Antibody Fv mutants against a Glaesserella parasuis fimbrial chaperone protein

Target, the fimbrial chaperone protein: MQWLKTAKGVVVDNQTPYFITYQSVKLGNAYLPNSEMVAPFSSKTLILKGKVSGSRVNWEAINDFGGTEKGEAVLR

Starting Fv, each chain numbered sequentially: VH: QVQLQQWGAGLLKPSETLSLTCAVYGGSFSGYAWSWIRQPPGKGLEWIGEILSSGTTFYNPSLKSRVTMSVDTSKNQFSLKVSSVTAADTAVYFCARHKLFDGAMAVWGKGTTVTVSS VL: QSVLTQPPSASGTPGQRVSISCSGSSSNIGSLSVWWYQQLPGTAPKLLIFDNDKRPSGVPDRFSGSKSGTSASLAISGLRSEDEADYYCAARDRSLRMLVFGTGTKVTVL

Predicted starting complex, target first:
């Protein structure tokens, strides 16, 4: 997974063969208002609500078997 | 400490079906991809495919027509079948664990030698 | 057929630095992460480097990975006799939709 900061949010590059559904994405006070699904081997722009600041993304995602995983990433 | 233990028949005749099983000890079955990799004698590693605890599969396209993987979540086991074997299927077969999102760890079984005779 | 090409061998004396190249394409190394595995004789592969340049716990810092363009490199500094093994790069390939291993490099310590 690779994450890139944008003016209005982030771009996530799904480097896996799996569909990934993000239930939560937080970057400082900015947050993802609705769940977003990212197709295999695809990039998606996630528009966040709030002021986009900082360099650490906190995310929660649904995996292919319905479990929730959490993580943190440093933006590039 | 996650450990993988694998077993199955090691000597096959041409046209038979190879069948291997891998059991997962000391860790969660969910949240990982479960892979099979083979290595012919004196040669490199070949990825056969992977399966998730949901039963979702991803196969090497060159092998897909002959390969079936399955899971038994009640036993924390996953299995490989390769139909219509030939001498080209002679190899050491490894099971392995791959983390879904970051690839932070891979845990490998010790391997099972499979020989396809004439 | 190998999508990821490595030199078949590399060698050095104790204390030297050895580098192993891994040549791929835009459908794999050029856009996706690279892994490195060490395989000691008669054993299963062991994860050495993940996510291009990260070491799992227990892997010495004399092992380092890097990536540029469509190529990756594993470097072994301060070469030791226990580093004599086969080394494989690996990456996913988005066009083939599979995981691909490199051709492998036998490292010999002289």
């Amino acid at each position: 997974m690779q994450w890139l900061k944008t003016a209005k949010g982030v771009v996530v590059d799904n480097q896996t063969p799996y569909f990934i559904t993000y239930q939560s994405v937080k970057l400082g006070n900015a947050y993802l208002p609705n769940s977003e699904m990212v197709a295999p081997f695809s990039s998606k722009t996630l528009i966040l609500k709030g002021k986009v600041s900082g360099s650490r993304v906190n995310w929660e995602a649904i995996n292919d078997f319905g479990g929730t995983e959490k993580g943190e990433a440093v933006l590039r | 400490q996650v450990q993988l233990q694998q077993w199955g028949a090691g000597l096959l005749k041409p046209s038979e079906t190879l069948s291997l099983t891998c059991a997962v000890y000391g860790g969660s079955f969910s949240g990982y991809a479960w892979s099979w990799i083979r290595q012919p004698p004196g040669k490199g590693l070949e990825w056969i495919g992977e399966i998730l605890s949901s039963g979702t599969t991803f196969y090497n396209p060159s092998l897909k027509s002959r390969v079936t993987m399955s899971v038994d979540t009640s036993k924390n086991q996953f299995s490989l079948k390769v139909s219509s074997v030939t001498a080209a299927d002679t190899a050491v077969y490894f099971c392995a664990r791959h983390k879904l999102f970051d690839g932070a760890m891979a845990v490998w079984g010790k391997g099972t030698t499979v020989t396809v005779s004439s | 057929q190998s999508v990821l090409t490595q030199p078949p061998s590399a060698s050095g004396t104790p204390g030297q630095r050895v580098s192993i190249s891994c040549s791929g394409s835009s459908s794999n190394i050029g856009s996706l992460s690279v892994w490195w595995y060490q395989q000691l004789p008669g054993t299963a592969p062991k994860l050495l480097i993940f996510d291009n340049d990260k070491r799992p716990s227990g892997v010495p810092d004399r092992f380092s990975g890097s990536k540029s363009g469509t190529s990756a490199s594993l470097a072994i500094s301060g070469l030791r006799s226990e580093d004599e093994a086969d080394y494989y790069c690996a990456a996913r390939d988005r066009s083939l939709r599979m995981l691909v291993f490199g051709t492998g490099t036998k490292v010999t310590v002289l």

All structures and binding outcomes here were computed, and none was measured in an experiment.

Mutant 1. Heavy-chain alanine 33, in CDR-H1, was mutated to valine. The alanine had only grazed target Tyr18. The predicted effect was positive, and this mutant became the current lead. Val33 packed against Tyr18, probably because its extra methyl groups filled space beside the ring. Nearby, contact with target Phe65 passed from heavy-chain Ser54 to Ser53.

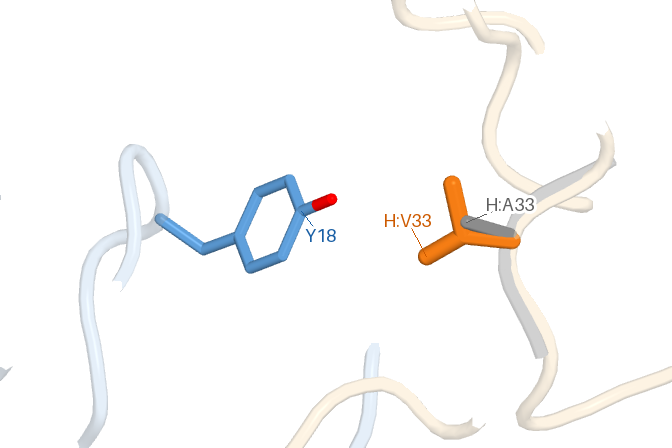
Heavy-chain alanine 33 to valine beside target Tyr18, with the old side chain gray, the new one orange and the target blue. The close-ups each come from a single predicted structure, whose polar contacts are dashed; some don't hold up in repeat predictions, and the text doesn't count them.

Mutant 2. Two mutations were combined: heavy-chain glutamate 50 to leucine (CDR-H2) and light-chain arginine 94 to tryptophan (CDR-L3). Glu50 had hydrogen-bonded to target Tyr18, while Arg94 had lain against target Phe41 and hydrogen-bonded to its backbone. The predicted loss was large, and both were dropped. The antibody could not be placed reliably. Losing those polar interactions was a plausible cause, but neither mutation could be blamed individually.

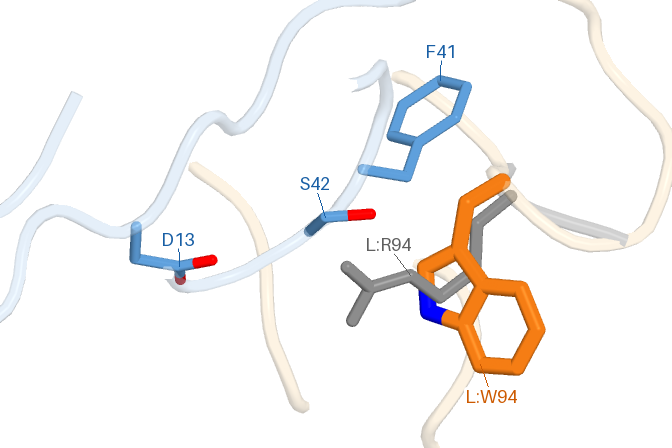
Light-chain arginine 94 to tryptophan, overlaid on the earlier design's pose, with target Asp13, Phe41 and Ser42.

Mutant 3. Heavy-chain serine 53 to tryptophan altered a CDR-H2 residue that touched target Phe65 and hydrogen-bonded through its backbone to target Asp64. Predicted binding hardly moved, so the serine stayed. Trp53 still met Phe65 but lacked the hydrogen bond, which may have offset any benefit from its larger surface.

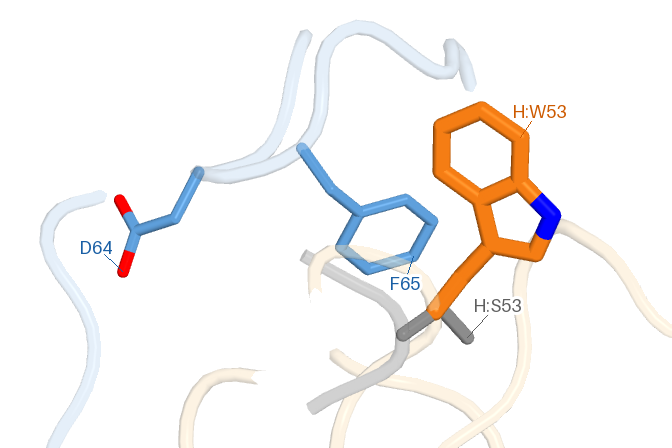
Heavy-chain serine 53 to tryptophan, with target Asp64 and Phe65.

Mutant 4. Light-chain leucine 32, a CDR-L1 residue resting on target Gln15 and Phe41, was mutated to arginine. The mutant greatly underperformed the current lead in silico and was discarded. No dependable binding arrangement emerged. A long, charged side chain was probably a poor substitute for compact hydrophobic packing.

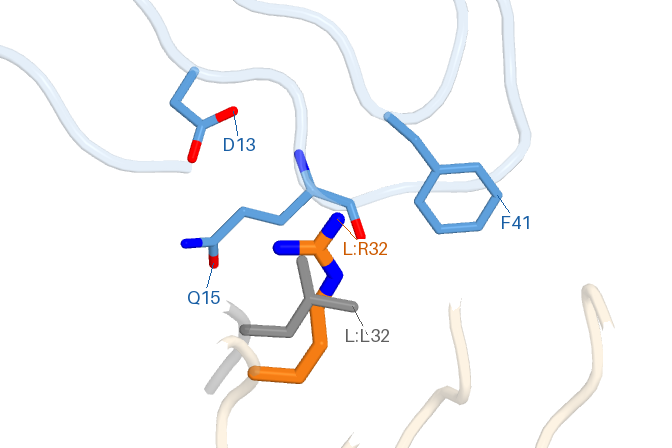
Light-chain leucine 32 to arginine, with target Asp13, Gln15 and Phe41.

Mutant 5. Heavy-chain phenylalanine 101 to asparagine (CDR-H3) was paired with light-chain serine 31 to threonine (CDR-L1). Phe101 had contacted target Ile20, Trp59, Ala61 and Glu69, and the Ser31 backbone had hydrogen-bonded to target Gln15. The modelled interface improved, and both mutations were carried forward. Asn101 packed against target Met1 and Trp59, hydrogen-bonding to target Tyr22 and, through its backbone, to Glu69. Thr31 only brushed target Asp13 and Gln15. Heavy-chain Lys99 and Leu100 now engaged Glu69, and light-chain Ser33 hydrogen-bonded to target Gln2. The new polar network probably helped, although this mutant could not separate the two mutations.

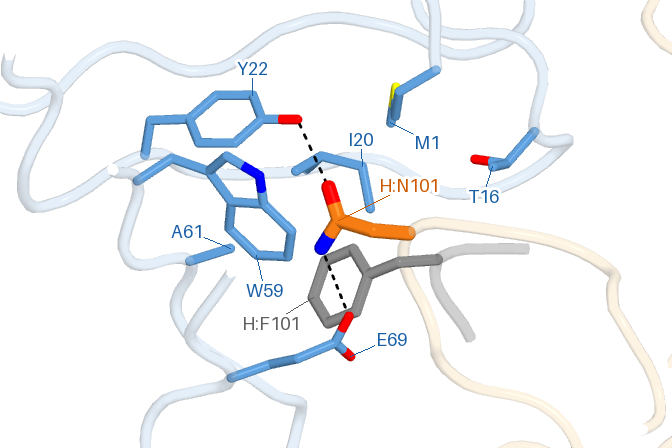
Heavy-chain phenylalanine 101 to asparagine, with target Met1, Ile20, Tyr22, Trp59 and Glu69.

Mutant 6. Heavy-chain leucine 100, in CDR-H3, was mutated to tyrosine. It had contacted target Tyr18 and Ile20, with its backbone hydrogen-bonded to target Glu69. The predicted effect was neutral, and the current lead stood. Tyr100 kept the packing and hydrogen-bonded to the backbone of target Phe19. However, heavy-chain residues 99 to 101 lost interactions with Glu69, suggesting an even trade.

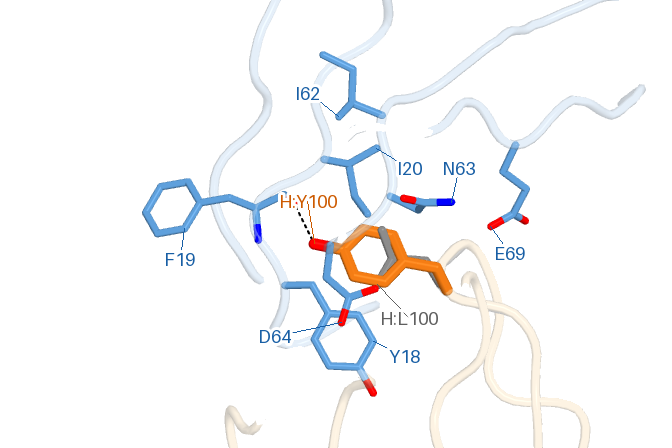
Heavy-chain leucine 100 to tyrosine, with target Tyr18, Phe19, Ile20 and Glu69.

Mutant 7. Light-chain serine 33, in CDR-L1, was mutated to asparagine. The serine had hydrogen-bonded to target Gln2 and Gln15. A predicted gain followed, and Asn33 joined the current lead. It bonded to the same partners, so the contacts did not explain the improvement.

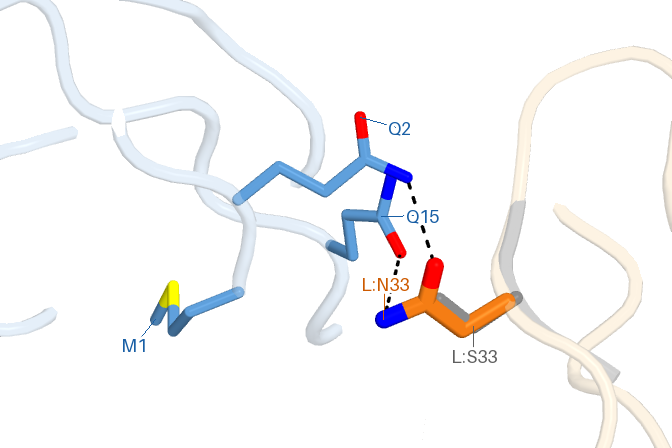
Light-chain serine 33 to asparagine, with target Met1, Gln2 and Gln15.

Mutant 8. Heavy-chain phenylalanine 58 to proline changed a CDR-H2 residue lying against target Pro17 and Tyr18. The mutant was predicted to bind worse and was set aside. Pro58 reached only Tyr18, and heavy-chain His98 lost contact with that tyrosine, although heavy-chain Asn101 gained a hydrogen bond to target Glu69. Proline was probably too small to cover the patch as the aromatic ring had.

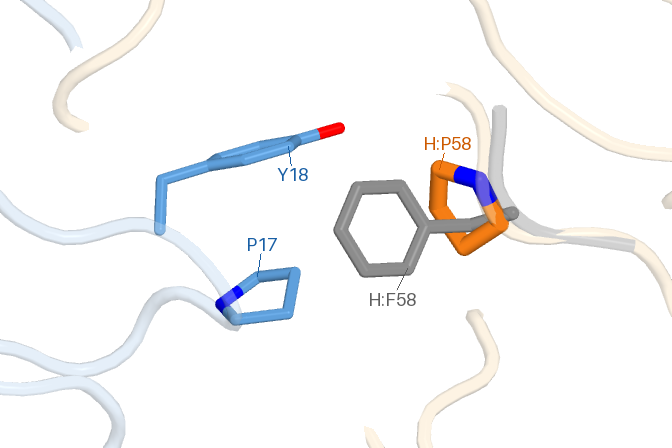
Heavy-chain phenylalanine 58 to proline, with target Pro17 and Tyr18.

Mutant 9. Heavy-chain serine 30, which touched target Phe65 from CDR-H1, was mutated to glutamate. The mutant roughly matched the current lead in silico and was not adopted. Glu30 made no lasting target contact, suggesting that the serine's contact had contributed little.

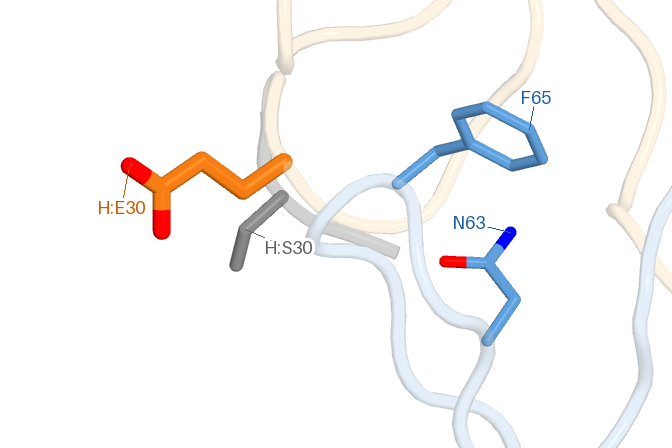
Heavy-chain serine 30 to glutamate, with target Asn63 and Phe65.

Mutant 10. Heavy-chain leucine 100, still against target Tyr18 and Ile20 and backbone-bonded to target Glu69, was mutated to histidine. Predicted binding was essentially unchanged, and leucine was retained. His100 lost Ile20 but preserved the other interactions. Like the tyrosine mutant, this suggested that the position accepted various side chains able to lie against Tyr18.

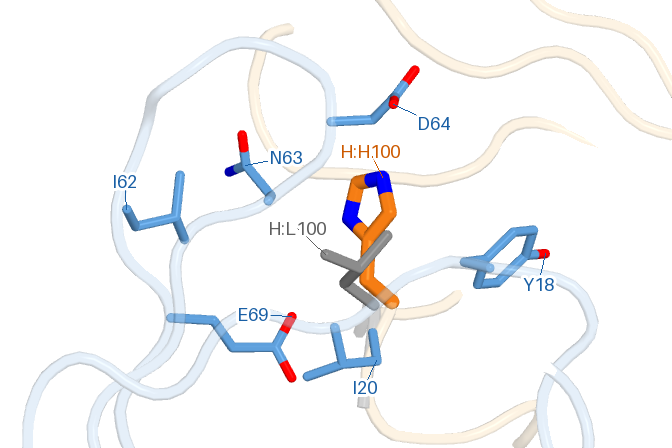
Heavy-chain leucine 100 to histidine, with target Tyr18, Ile20 and Glu69.

Mutant 11. Heavy-chain aspartate 102, in CDR-H3, was mutated to serine. The aspartate had made only glancing contact with target Thr16. This mutant outperformed the current lead in silico and replaced it. Ser102 was equally peripheral, but neighbouring heavy-chain Asn101 gained a hydrogen bond to target Glu69. The benefit may have been indirect, with a smaller, uncharged residue letting the loop settle against that glutamate.

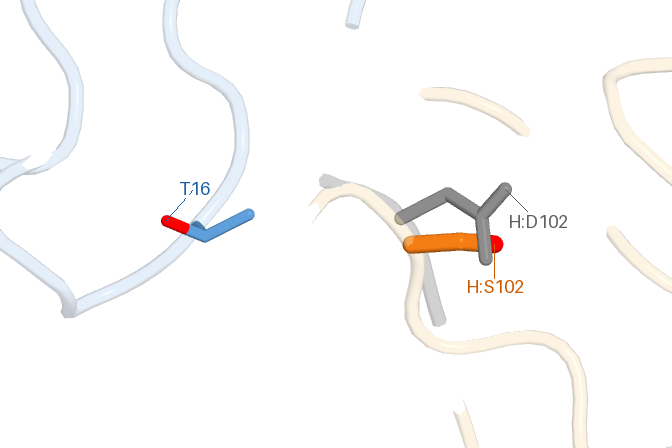
Heavy-chain aspartate 102 to serine, with target Thr16.

Mutant 12. Heavy-chain phenylalanine 58, spanning target Pro17 and Tyr18, was mutated to leucine. The modelled interface deteriorated, so phenylalanine stayed. Leu58 touched only Pro17. Heavy-chain Val33 and His98 also lost Tyr18, and heavy-chain Leu100 lost its backbone bond to target Glu69. Together with the proline result, this implied that the broad ring helped seat Tyr18 against the other loops.

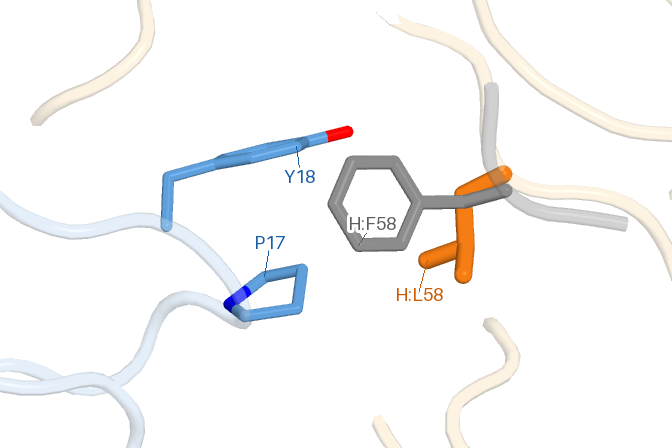
Heavy-chain phenylalanine 58 to leucine, with target Pro17 and Tyr18.

Mutant 13. Heavy-chain asparagine 101 was mutated back to phenylalanine. It had contacted target Met1, Trp59 and Glu69 and hydrogen-bonded to target Tyr22 and Glu69. The predicted effect was negative, and asparagine was kept. Phe101 resumed its earlier packing without hydrogen bonds. Heavy-chain Lys99 and Leu100 lost Glu69, and heavy-chain Ser54 stopped packing against target Asp64. This single reversal supported a contribution from Asn101 in mutant 5.

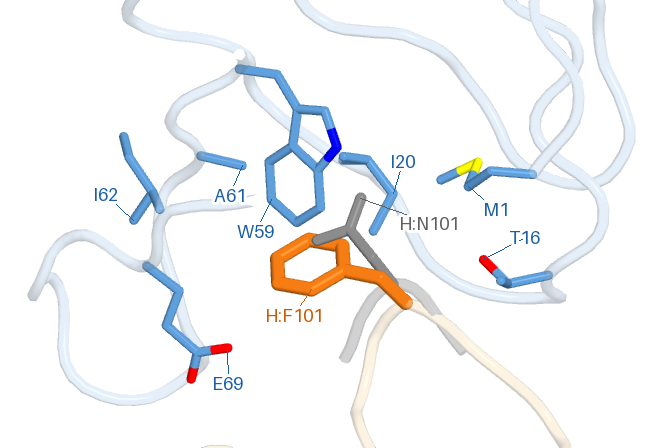
Heavy-chain asparagine 101 to phenylalanine, with target Met1, Ile20, Trp59, Ala61 and Glu69.

Mutant 14. Heavy-chain histidine 98, a CDR-H3 residue against target Tyr18, was mutated to glycine. A large predicted loss left the current lead in place. Gly98 had no persistent target contact, and heavy-chain Lys99, Leu100 and Asn101 all lost interactions with target Glu69. Removing the ring probably left a gap and loosened the loop.

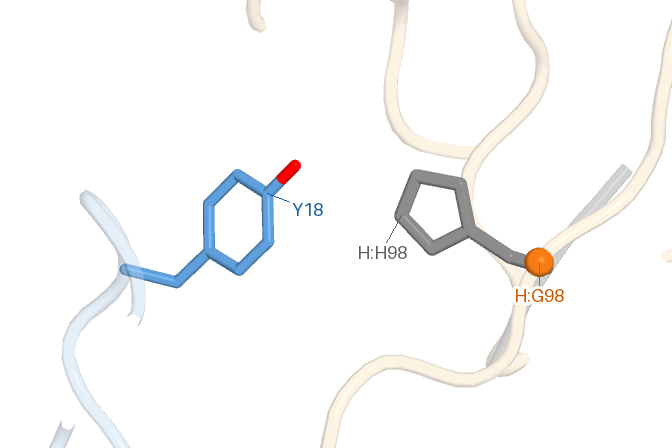
Heavy-chain histidine 98 to glycine, with target Tyr18.

Mutant 15. Heavy-chain asparagine 101, the hydrogen-bonding partner of target Tyr22 and Glu69, was mutated to leucine. The mutant underperformed in silico and was not kept. Leu101 packed against target Met1, Ile20, Tyr22, Trp59, Ala61 and Glu69 and retained its backbone bond to Glu69. The side-chain hydrogen bonds disappeared, as did the bond from light-chain Asn33 to the Met1 backbone. Because leucine resembles asparagine in shape, the polar amide appeared to matter more than broader packing.

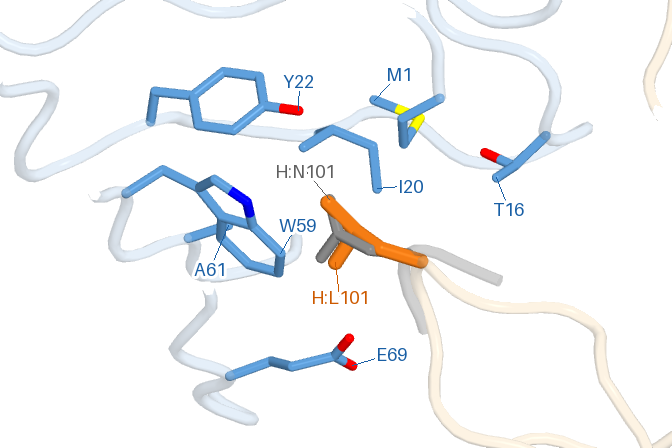
Heavy-chain asparagine 101 to leucine, with target Met1, Tyr22, Trp59 and Glu69.

Mutant 16. Heavy-chain lysine 99, which lay against target Glu69 from CDR-H3, was mutated to histidine. The mutant was predicted to bind far worse and was rejected. His99 kept that contact and added a hydrogen bond, while heavy-chain Leu100 reached target Asn63. However, heavy-chain Ser53 and Ser54 lost interactions with target Asp64. That disturbance, or the loss of positive charge near Glu69, may have outweighed the additions.

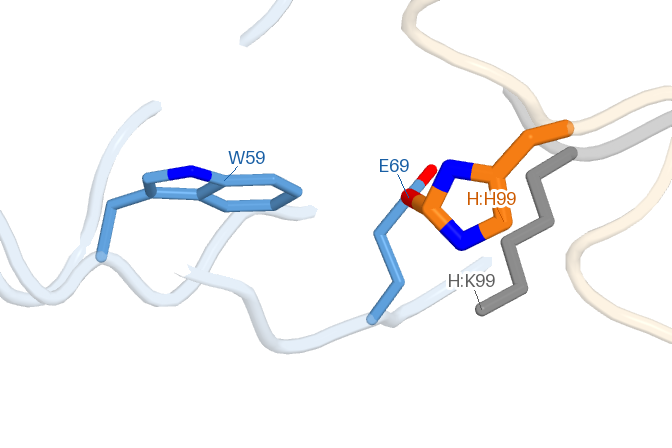
Heavy-chain lysine 99 to histidine, with target Trp59 and Glu69.

The best design overall was mutant 11, carrying heavy-chain Val33, Asn101 and Ser102 with light-chain Thr31 and Asn33. It was predicted to bind far better than the starting Fv, with moderate confidence in the modelled interface.

Final sequence: VH: QVQLQQWGAGLLKPSETLSLTCAVYGGSFSGYVWSWIRQPPGKGLEWIGEILSSGTTFYNPSLKSRVTMSVDTSKNQFSLKVSSVTAADTAVYFCARHKLNSGAMAVWGKGTTVTVSS VL: QSVLTQPPSASGTPGQRVSISCSGSSSNIGTLNVWWYQQLPGTAPKLLIFDNDKRPSGVPDRFSGSKSGTSASLAISGLRSEDEADYYCAARDRSLRMLVFGTGTKVTVL

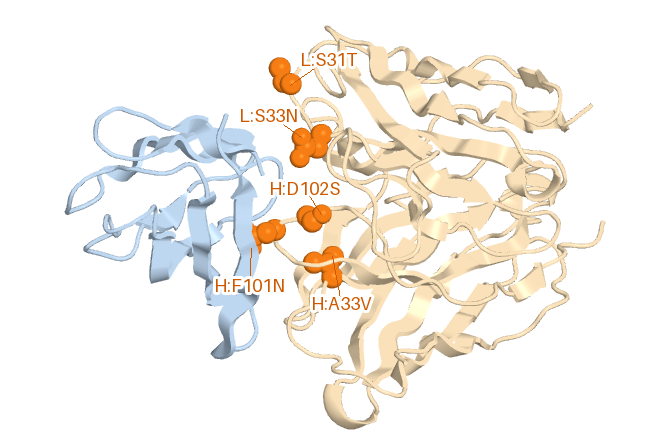
The final complex, with the target pale blue, the binder pale orange and side chains differing from the start as orange spheres.

The predictions favored a binder that surrounded target Tyr18, using heavy-chain Val33, Leu52, His98 and Leu100 for packing and aromatic Phe58 to span it and target Pro17. Heavy-chain Glu50 and light-chain Arg92 supplied hydrogen bonds, though neither was tested alone. Near target Tyr22 and Glu69, they favored an amide at heavy-chain 101, lysine at 99 and a small, neutral serine at 102. On the light chain, they favored polar Asn33 beside target Gln2 and Gln15, and hydrophobic Leu32 on target Phe41, where Arg94 and Arg97 also packed.

The models argued against smaller, nonaromatic residues at heavy-chain 58, glycine at 98, histidine at 99 and hydrophobic residues at 101. They also disfavored arginine at light-chain 32 and the joint hydrophobic replacement of heavy-chain Glu50 and light-chain Arg94. Heavy-chain positions 30, 53 and 100 tolerated the substitutions tried, without predicted benefit.